# Nanobody mutations against a Streptomyces XRE-family regulator

The target is a Streptomyces transcriptional regulator with an XRE-family helix-turn-helix domain.

Target sequence, possibly a single domain of the protein: MKMRAARRTARLTQQQLADRIECEVKSISRWENGYRAPDLNDLIRIADALGVPLADLVRDPAAGAGDPPAAGR

Starting nanobody, numbered sequentially along the chain: QVQLVESGGGLVQVGGSLRLSCVVSGSIRFIGRVGWYRQAPGKRREMVADIFGGDITNYAGSVKGRFTISRDNAKKTSYLQMNNVKPEDTGVYYCRLQRAGEYWGQGTQVTVSS

The predicted pose of the binder on its target:
């Protein structure tokens, strides 16, 4: 997911990002691992906190996030 | 809404120093990425410096080692410290805030005289 790459390029840990946008670090982890999609307001807050364009956070389907959680497994 | 106001410009002698400030107002909690740009008469606006993320800084080659960008998130302010100024530093200096959009200040004039 482009969010992890953008965060790492900005040299912030998940905890530091969570602190800036005032959320739990597990929310960052779940967004980066693909277990939950951030809404538009969350993406705006993340982009603002990292200092990157919102477009850098748009998920790239061709780049391939990890598999989504399997339903019924 | 978000507004940017630059200040601190003026007349400075060659070799002197000047500190520019950019105050960000509006409902914004943290300055994630802010930059300084300048435009000399008859030239294109060019990047001078910016700062983002965990204080990652970038500088134009012509100002590296002479200018320092910083930010103070408690004051929602960015600073550009201009040292050892040269005639080619003359121009209008603009503050740019990068968000889910971009915001510019109206600019502050810097004039370097000998």
């Amino acid at each position: 997911m482009k969010m992890r790459a953008a965060r790492r390029t900005a040299r912030l840990t998940q905890q530091q990002l969570a602190d800036r946008i005032e959320c739990e670090v597990k929310s960052i982890s779940r967004w980066e691992n693909g277990y939950r999609a951030p809404d538009l307001n969350d993406l705006i807050r993340i982009a603002d906190a990292l200092g990157v364009p919102l477009a850098d956070l748009v998920r790239d389907p061709a780049a391939g996030a990890g598999d989504p959680p399997a339903a019924g497994r | 809404q978000v507004q940017l106001v630059e200040s601190g410009g003026g007349l400075v002698q060659v070799g002197g120093s000047l500190r520019l400030s950019c105050v960000v107002s509006g409902s914004i909690r943290f300055i994630g990425r802010v930059g300084w740009y300048r435009q000399a008469p008859g030239k294109r606006r060019e990047m001078v410096a910016d700062i983002f993320g965990g204080d990652i800084t970038n500088y134009a080659g012509s100002v590296k080692g002479r200018f320092t960008i910083s930010r103070d998130n408690a004051k929602k302010t960015s600073y550009l410290q201009m040292n050892n100024v040269k005639p080619e530093d003359t121009g209008v200096y603009y503050c740019r805030l990068q968000r889910a959009g971009e915001y510019w200040g109206q600019g502050t004039q810097v004039t370097v005289s000998s």

All structures and effects on binding come from a structure prediction model, so they are presumably sensible estimates, but none has been measured.

## CDR3 and CDR1 against the target's helices and loops

The binder's Q98, in CDR3, only grazes target P53. How does Q98N compare with the parent, meaning the best design so far?

Result: Q98N is computed to be unfavorable, and the starting design stays the parent. N98 makes no lasting contact with the target. The shorter amide may fall out of reach, though so faint a contact explains little.

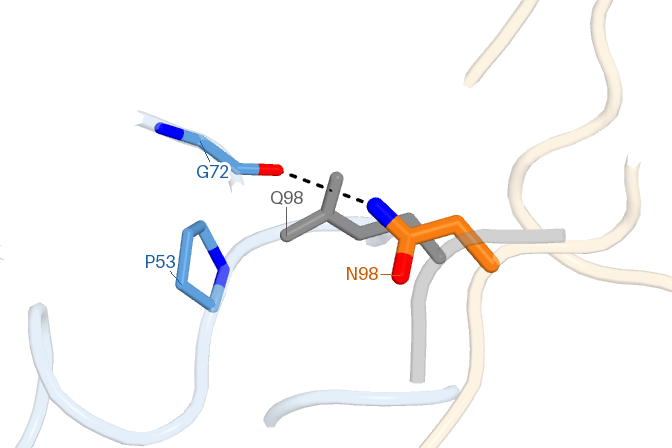
Q98N near target P53 and G72, with the old side chain in gray, the new one in orange and target residues in blue. Each close-up shows one of several predicted models, with close polar atoms joined by dashes; the description keeps to bonds found in a majority of the models.

In CDR1, R29 forms a salt bridge with target E22 and a hydrogen bond to the D19 backbone, while R33 lies against target G51 and hydrogen-bonds to its backbone. In CDR2, F52 rests on target A10. What follows from R29G, R33S and F52I together?

Result: The combination is predicted to be severely damaging and is dropped. The model cannot place the binder reliably. Shrinking these side chains probably removes too much of the interface, but the blame cannot be divided.

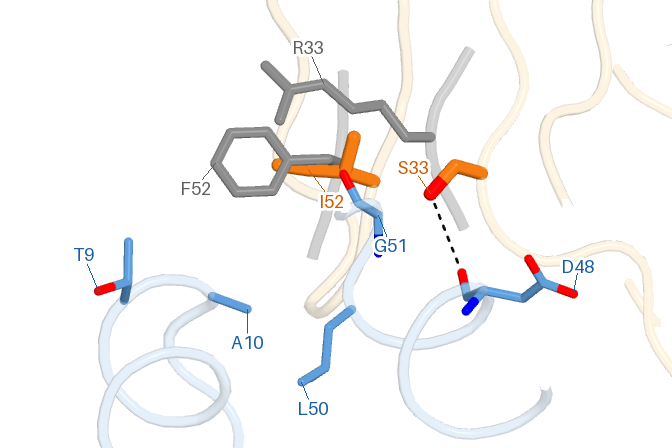
R33S and F52I near target T9, A10, D48, L50 and G51.

The ring of binder F30, in CDR1, leans on target R20. What does F30V do?

Result: The mutation is predicted to be tolerated, with no real gain, so the parent keeps F30. V30 still meets target R20 and also touches A49. A smaller hydrophobic side chain apparently serves about as well as the ring.

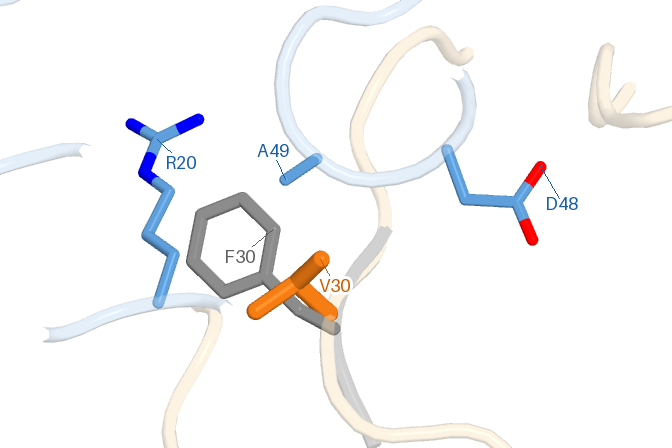
F30V beside target R20, D48 and A49.

Besides F30 on target R20, the binder has G32 in CDR1 skimming the target from D48 to G51, and R99 in CDR3 salt-bridged to D48. How does a candidate with F30W, G32N and R99K fare?

Result: It ranks lower and is set aside. No dependable arrangement of the complex emerges. Added bulk in CDR1 could crowd the target, but none of the mutations is isolated here.

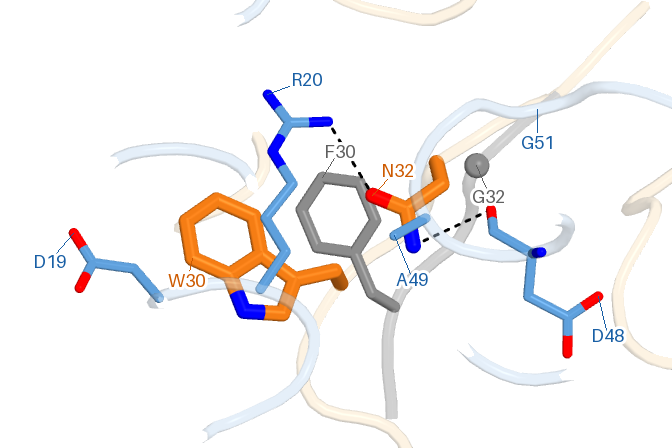
G32N and F30W near target D19, R20, D48, A49 and G51.

Binder R33 reaches target G51, in a loop, lying against it and bonding to its backbone. What is the effect of R33N alone?

Result: The calculation strongly disfavors it, and R33 stays. The binder's position becomes uncertain. Asparagine can donate hydrogen bonds too, but it is short and neutral, so arginine's reach or charge probably matters. The loss of R33 may also have hurt the earlier candidate containing R33S.

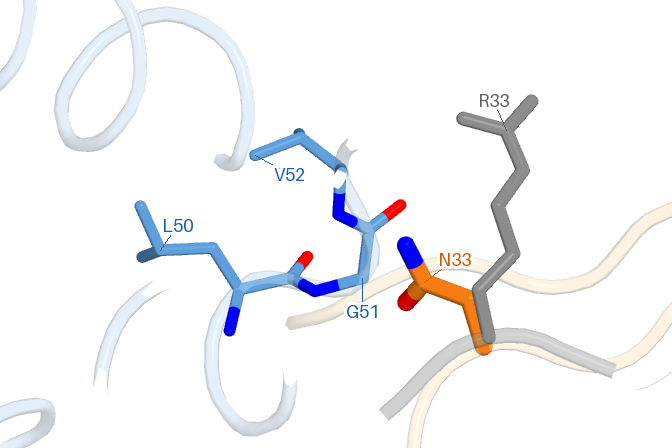
R33N overlaid on the parent's pose, near target L50, G51 and V52.

The binder's R29 engages target D19 and E22, its G32 brushes the D48 to G51 stretch, and its F52 covers A10. What happens with R29Y, G32S and F52L?

Result: This candidate is expected to be a much weaker binder and is discarded. The model finds no convincing way to dock it. Tyrosine cannot form the salt bridge, serine needs more room than glycine, and leucine offers less surface than phenylalanine. Any of these could contribute.

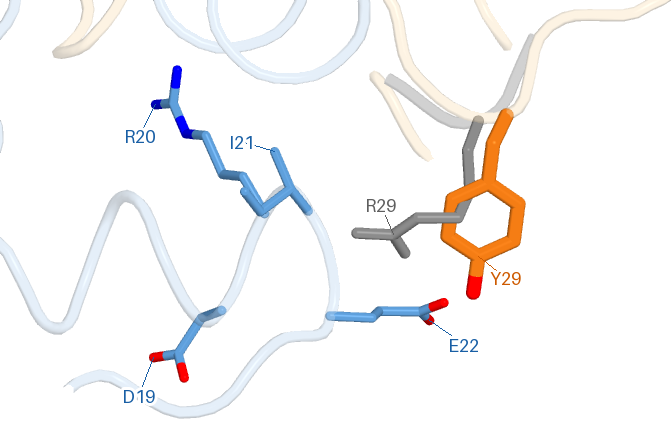
R29Y overlaid on the parent's pose, near target D19, R20, I21 and E22.

## The nonpolar patches at target A10 and I44

Binder F52 touches A10, in a helix of the target. How does F52W change matters?

Result: F52W is predicted to be advantageous, and this candidate becomes the parent. W52 keeps the contact with target A10 and extends to target T9 and V52. The broad indole ring probably covers this largely nonpolar patch more fully. Hydrogen bonds from binder R33 to the target's G51 backbone and from the binder's A100 backbone to target D48 disappear, so neither seems essential.

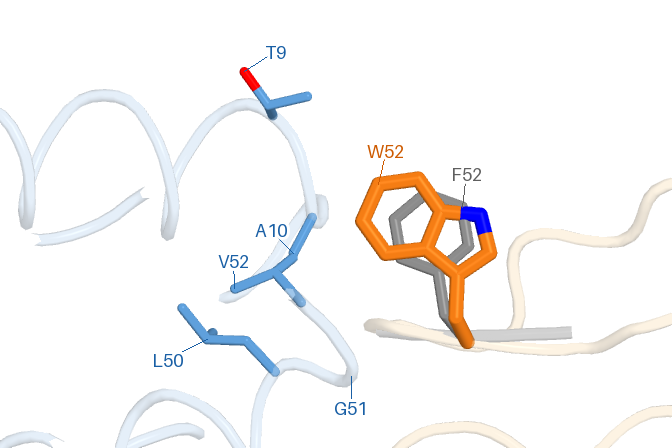
F52W among target T9, A10, L50, G51 and V52.

In this parent, A100 in CDR3 is only just in contact with target D48, while I28 in CDR1 and G101 in CDR3 have no persistent contacts. What do I28V, A100L and G101L do together?

Result: The set is computed to be favorable, and all three mutations pass into the new parent. L100 settles against the target's helical residues I44 and L54, whereas V28 and L101 stay off the target. Binder R29 also comes near target R45, a like charge. The new hydrophobic contact is a plausible source of the gain, but A100L is never tested alone.

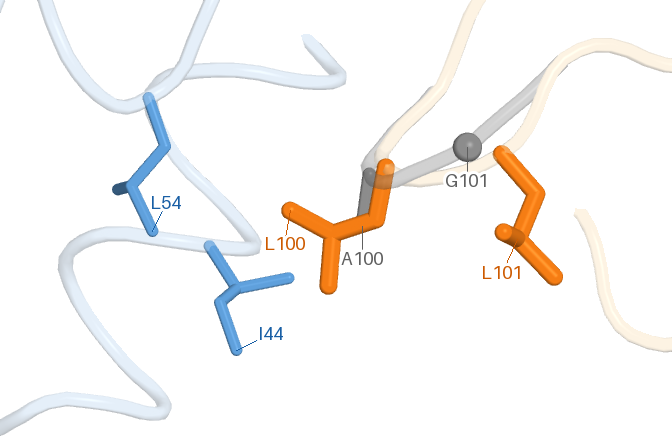
A100L and G101L with target I44 and L54.

## CDR2 and its neighbors around target A10 and R20

Binder R29 now lies against target I21 and E22, keeping its salt bridge, and F30 rests on target R20. In CDR2, G54 makes a backbone-to-backbone hydrogen bond with target A10. How do R29S, F30I and G54S fare?

Result: The candidate ranks far lower, leaving the parent unchanged. S29 loses hold of the target, and I30 touches target A49 instead of R20. S54 keeps the backbone bond, adds hydrogen bonds to the target's A10 and R11 backbones, and touches R11 and L12. Binder R33 regains its bond to target G51. The lost CDR1 contacts may outweigh these additions, or serine may strain CDR2. Either way, new hydrogen bonds do not guarantee a better prediction.

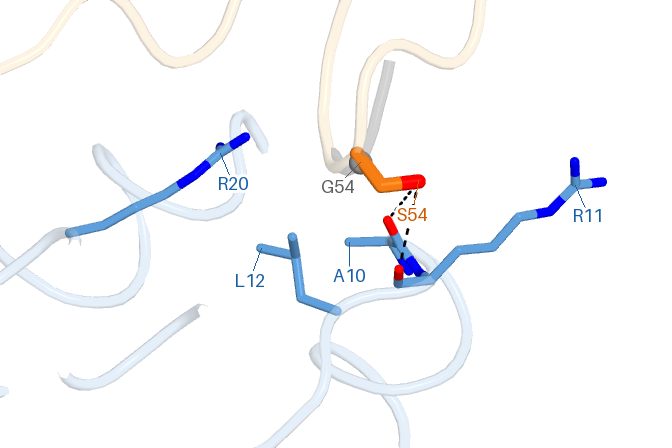
G54S beside target A10, R11, L12 and R20.

The backbone of binder G53, in CDR2, hydrogen-bonds to target R20 and to the backbone of L50. Nearby, binder I56 sits against target A10 and R11, while R99 pairs with target D48. What comes of G53Q, I56Y and R99K?

Result: Together they are predicted to be highly damaging, and none is kept. The complex has no trustworthy geometry. Glutamine may not fit where the backbones meet so closely, although the other mutations could share responsibility.

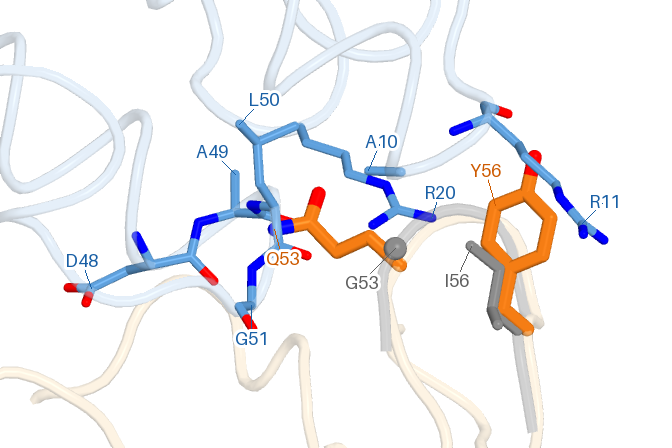
G53Q and I56Y overlaid on the parent's pose, near target A10, R11, R20 and D48 to G51.

Binder G54 meets target A10 backbone to backbone. What does G54F do by itself?

Result: It is computed to be very unfavorable, so glycine remains. The model no longer settles on a binding position. Serine here still allowed the backbone bond, which suggests that the bulk of the ring is the difficulty.

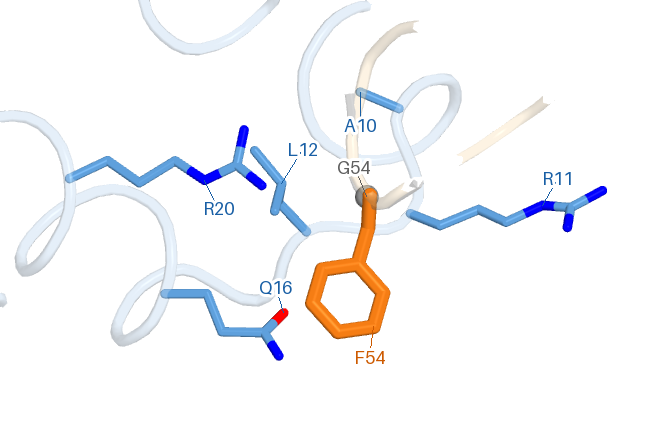
G54F near target A10, R11, L12, Q16 and R20.

Binder I56 lies against target A10 and the positively charged R11. What is the effect of I56E?

Result: A much weaker binder is expected, and the parent retains I56. The docking becomes unreliable. Glutamate might seem a natural partner for target R11, but isoleucine probably works by covering A10 and the hydrocarbon part of the arginine, where a partly buried charge would be costly.

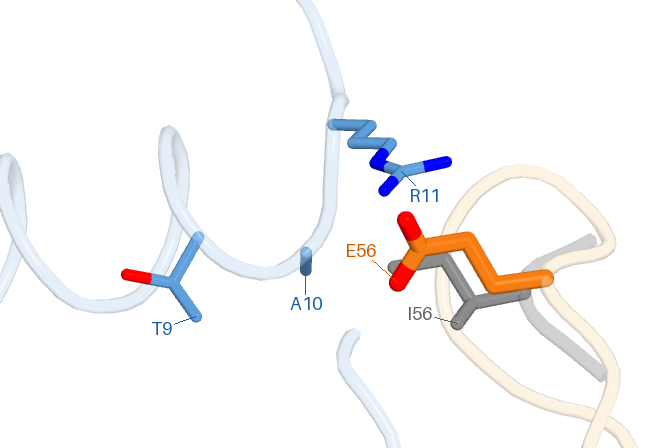
I56E overlaid on the parent's pose, near target T9, A10 and R11.

## The loops around target D48 to G51

Binder R99 rests against target D48 and forms a salt bridge with it. How does R99K fare alone?

Result: R99K is predicted to be tolerated, ranking about level with the parent, and is not adopted. K99 still touches target D48, without the salt bridge. Hydrogen bonds appear from binder R33 to the target's G51 backbone and from the binder's L100 backbone to target D48, and may compensate. R99K is therefore unlikely to be the main problem in the earlier combinations that include it.

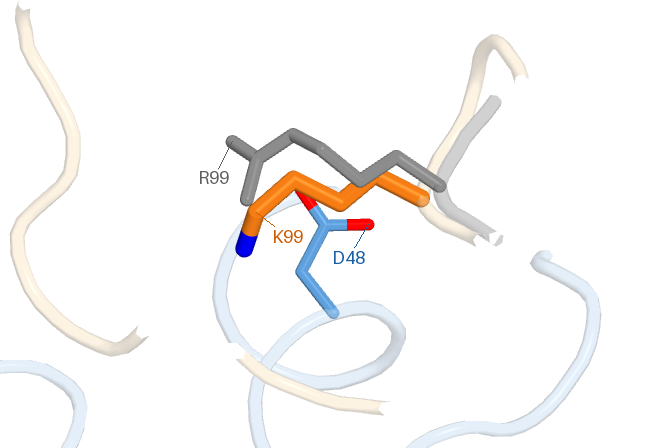
R99K beside target D48.

Binder G32 makes light contact with target D48, A49, L50 and G51. What happens with G32W?

Result: The mutation is heavily disfavored by the calculation and is left behind. The binder cannot be located with any certainty. Light contact at a glycine need not mean there is space to fill, since the target may pass too close to admit a side chain.

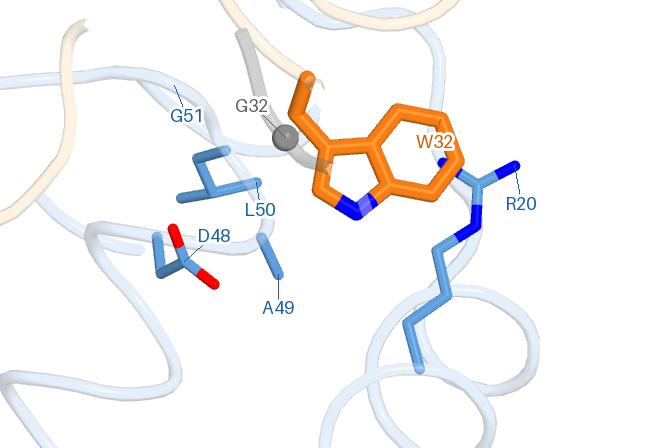
G32W near target R20, D48, A49, L50 and G51.

The adjacent binder residue, I31 in CDR1, has no lasting contact with the target. What does I31L do?

Result: This candidate ranks higher and takes over as the parent. L31 stays off the target too, so the contacts do not explain the gain. An effect on the shape of CDR1 is possible.

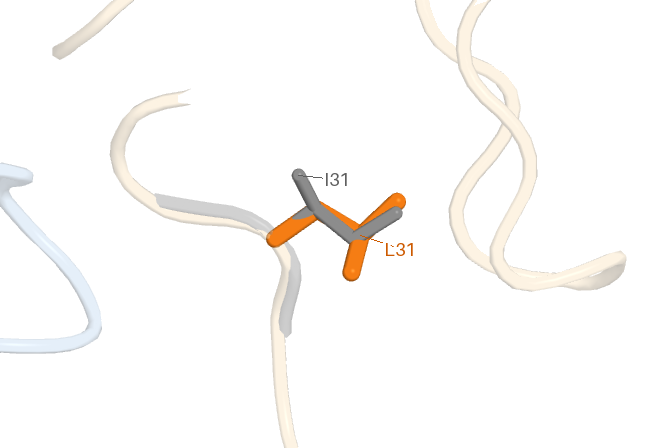
I31L, with no target residue close enough to be drawn.

Binder G53 uses its backbone to bond with target R20 and L50. How does G53R compare?

Result: It is predicted to be seriously damaging, and G53 is retained. No credible docked structure results. Arginine brings bulk to a close backbone contact and a positive charge toward target R20, and either could interfere.

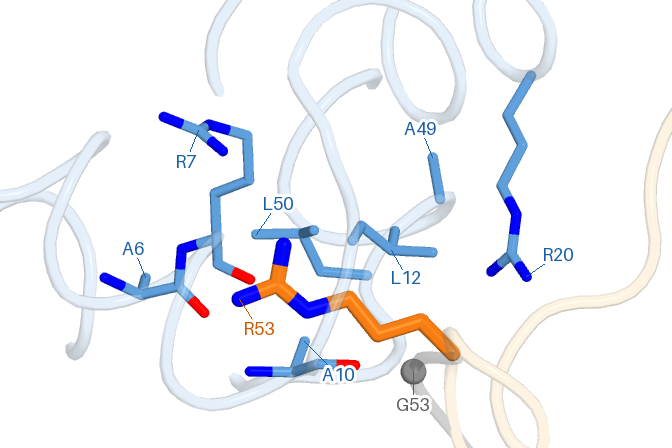
G53R overlaid on the parent's pose, near target A6, R7, A10, L12, R20, A49 and L50.

Along CDR1, F30 touches target R20, G32 skims the D48 to G51 stretch, and R33 lies against target G51. What follows from F30Y, G32R and R33I?

Result: The trio is computed to be strongly unfavorable and is not carried forward. Its placement on the target is unresolved. Single mutations at binder positions 32 and 33 have already ranked far lower, making these the likelier causes, while the effect of F30Y is unknown.

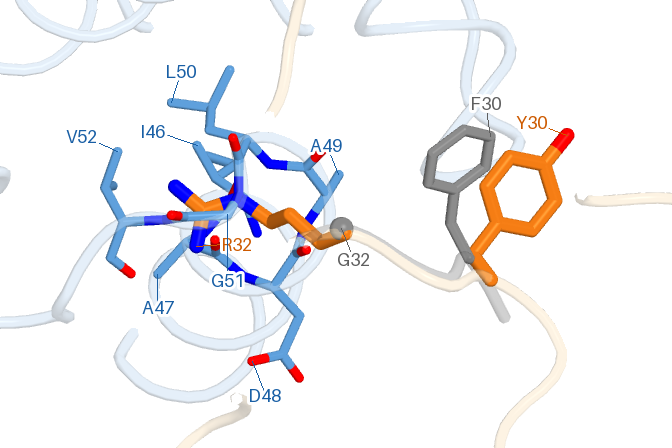
G32R and F30Y overlaid on the parent's pose, near target I46 to V52.

Binder G53 still holds its backbone hydrogen bonds to target R20 and L50. What is the effect of G53T?

Result: The candidate ranks far below the parent, which stands. Again the model cannot position the binder securely. Threonine is fairly small and uncharged, so charge alone cannot account for the pattern here. More likely, the site lacks room for a side chain or needs a backbone shape that glycine adopts most easily.

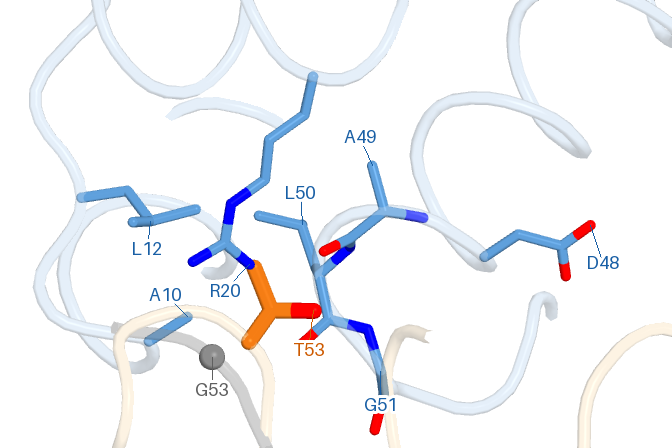
G53T overlaid on the parent's pose, near target A10, L12, R20 and D48 to G51.

## The whole interface

The best design carries I28V, I31L, F52W, A100L and G101L. It ranks far higher than the starting nanobody, and its interface is predicted with confidence.

Final sequence: QVQLVESGGGLVQVGGSLRLSCVVSGSVRFLGRVGWYRQAPGKRREMVADIWGGDITNYAGSVKGRFTISRDNAKKTSYLQMNNVKPEDTGVYYCRLQRLLEYWGQGTQVTVSS

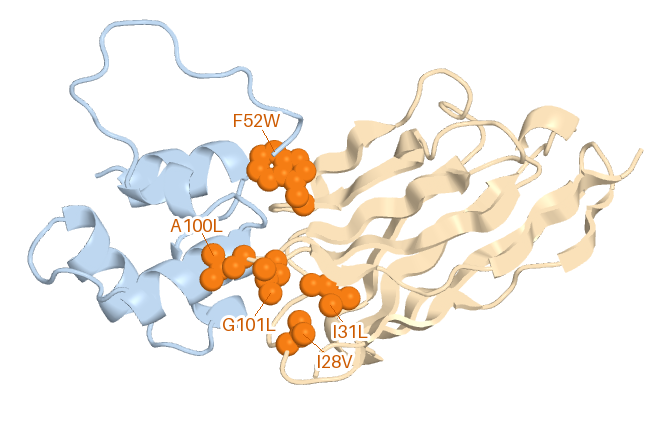
The final complex, with the target in pale blue, the binder in pale orange and the side chains that differ from the start as orange spheres.

The predictions favor nonpolar coverage of the target: tryptophan at binder position 52 over target T9, A10 and V52, and isoleucine at 56 against target A10 and R11. Leucine at binder position 100 meets target I44 and L54, though its benefit is seen only together with V28 and L101. Leucine is also preferred at binder position 31, without touching the target.

Glycine is favored at binder positions 53 and 54, whose backbones bond to target R20, L50 and A10, and at 32, where the target passes close by. Arginine is favored at binder position 33 against target G51. Binder R29, paired with target E22, also looks worth keeping, although it is only ever replaced in combinations. There is more freedom at binder position 30, where phenylalanine or valine meets target R20, and at 99, where arginine or lysine meets target D48.

The calculations argue against adding bulk at those binder glycines, placing an acid at 56, or shortening the side chains at 33 and 98.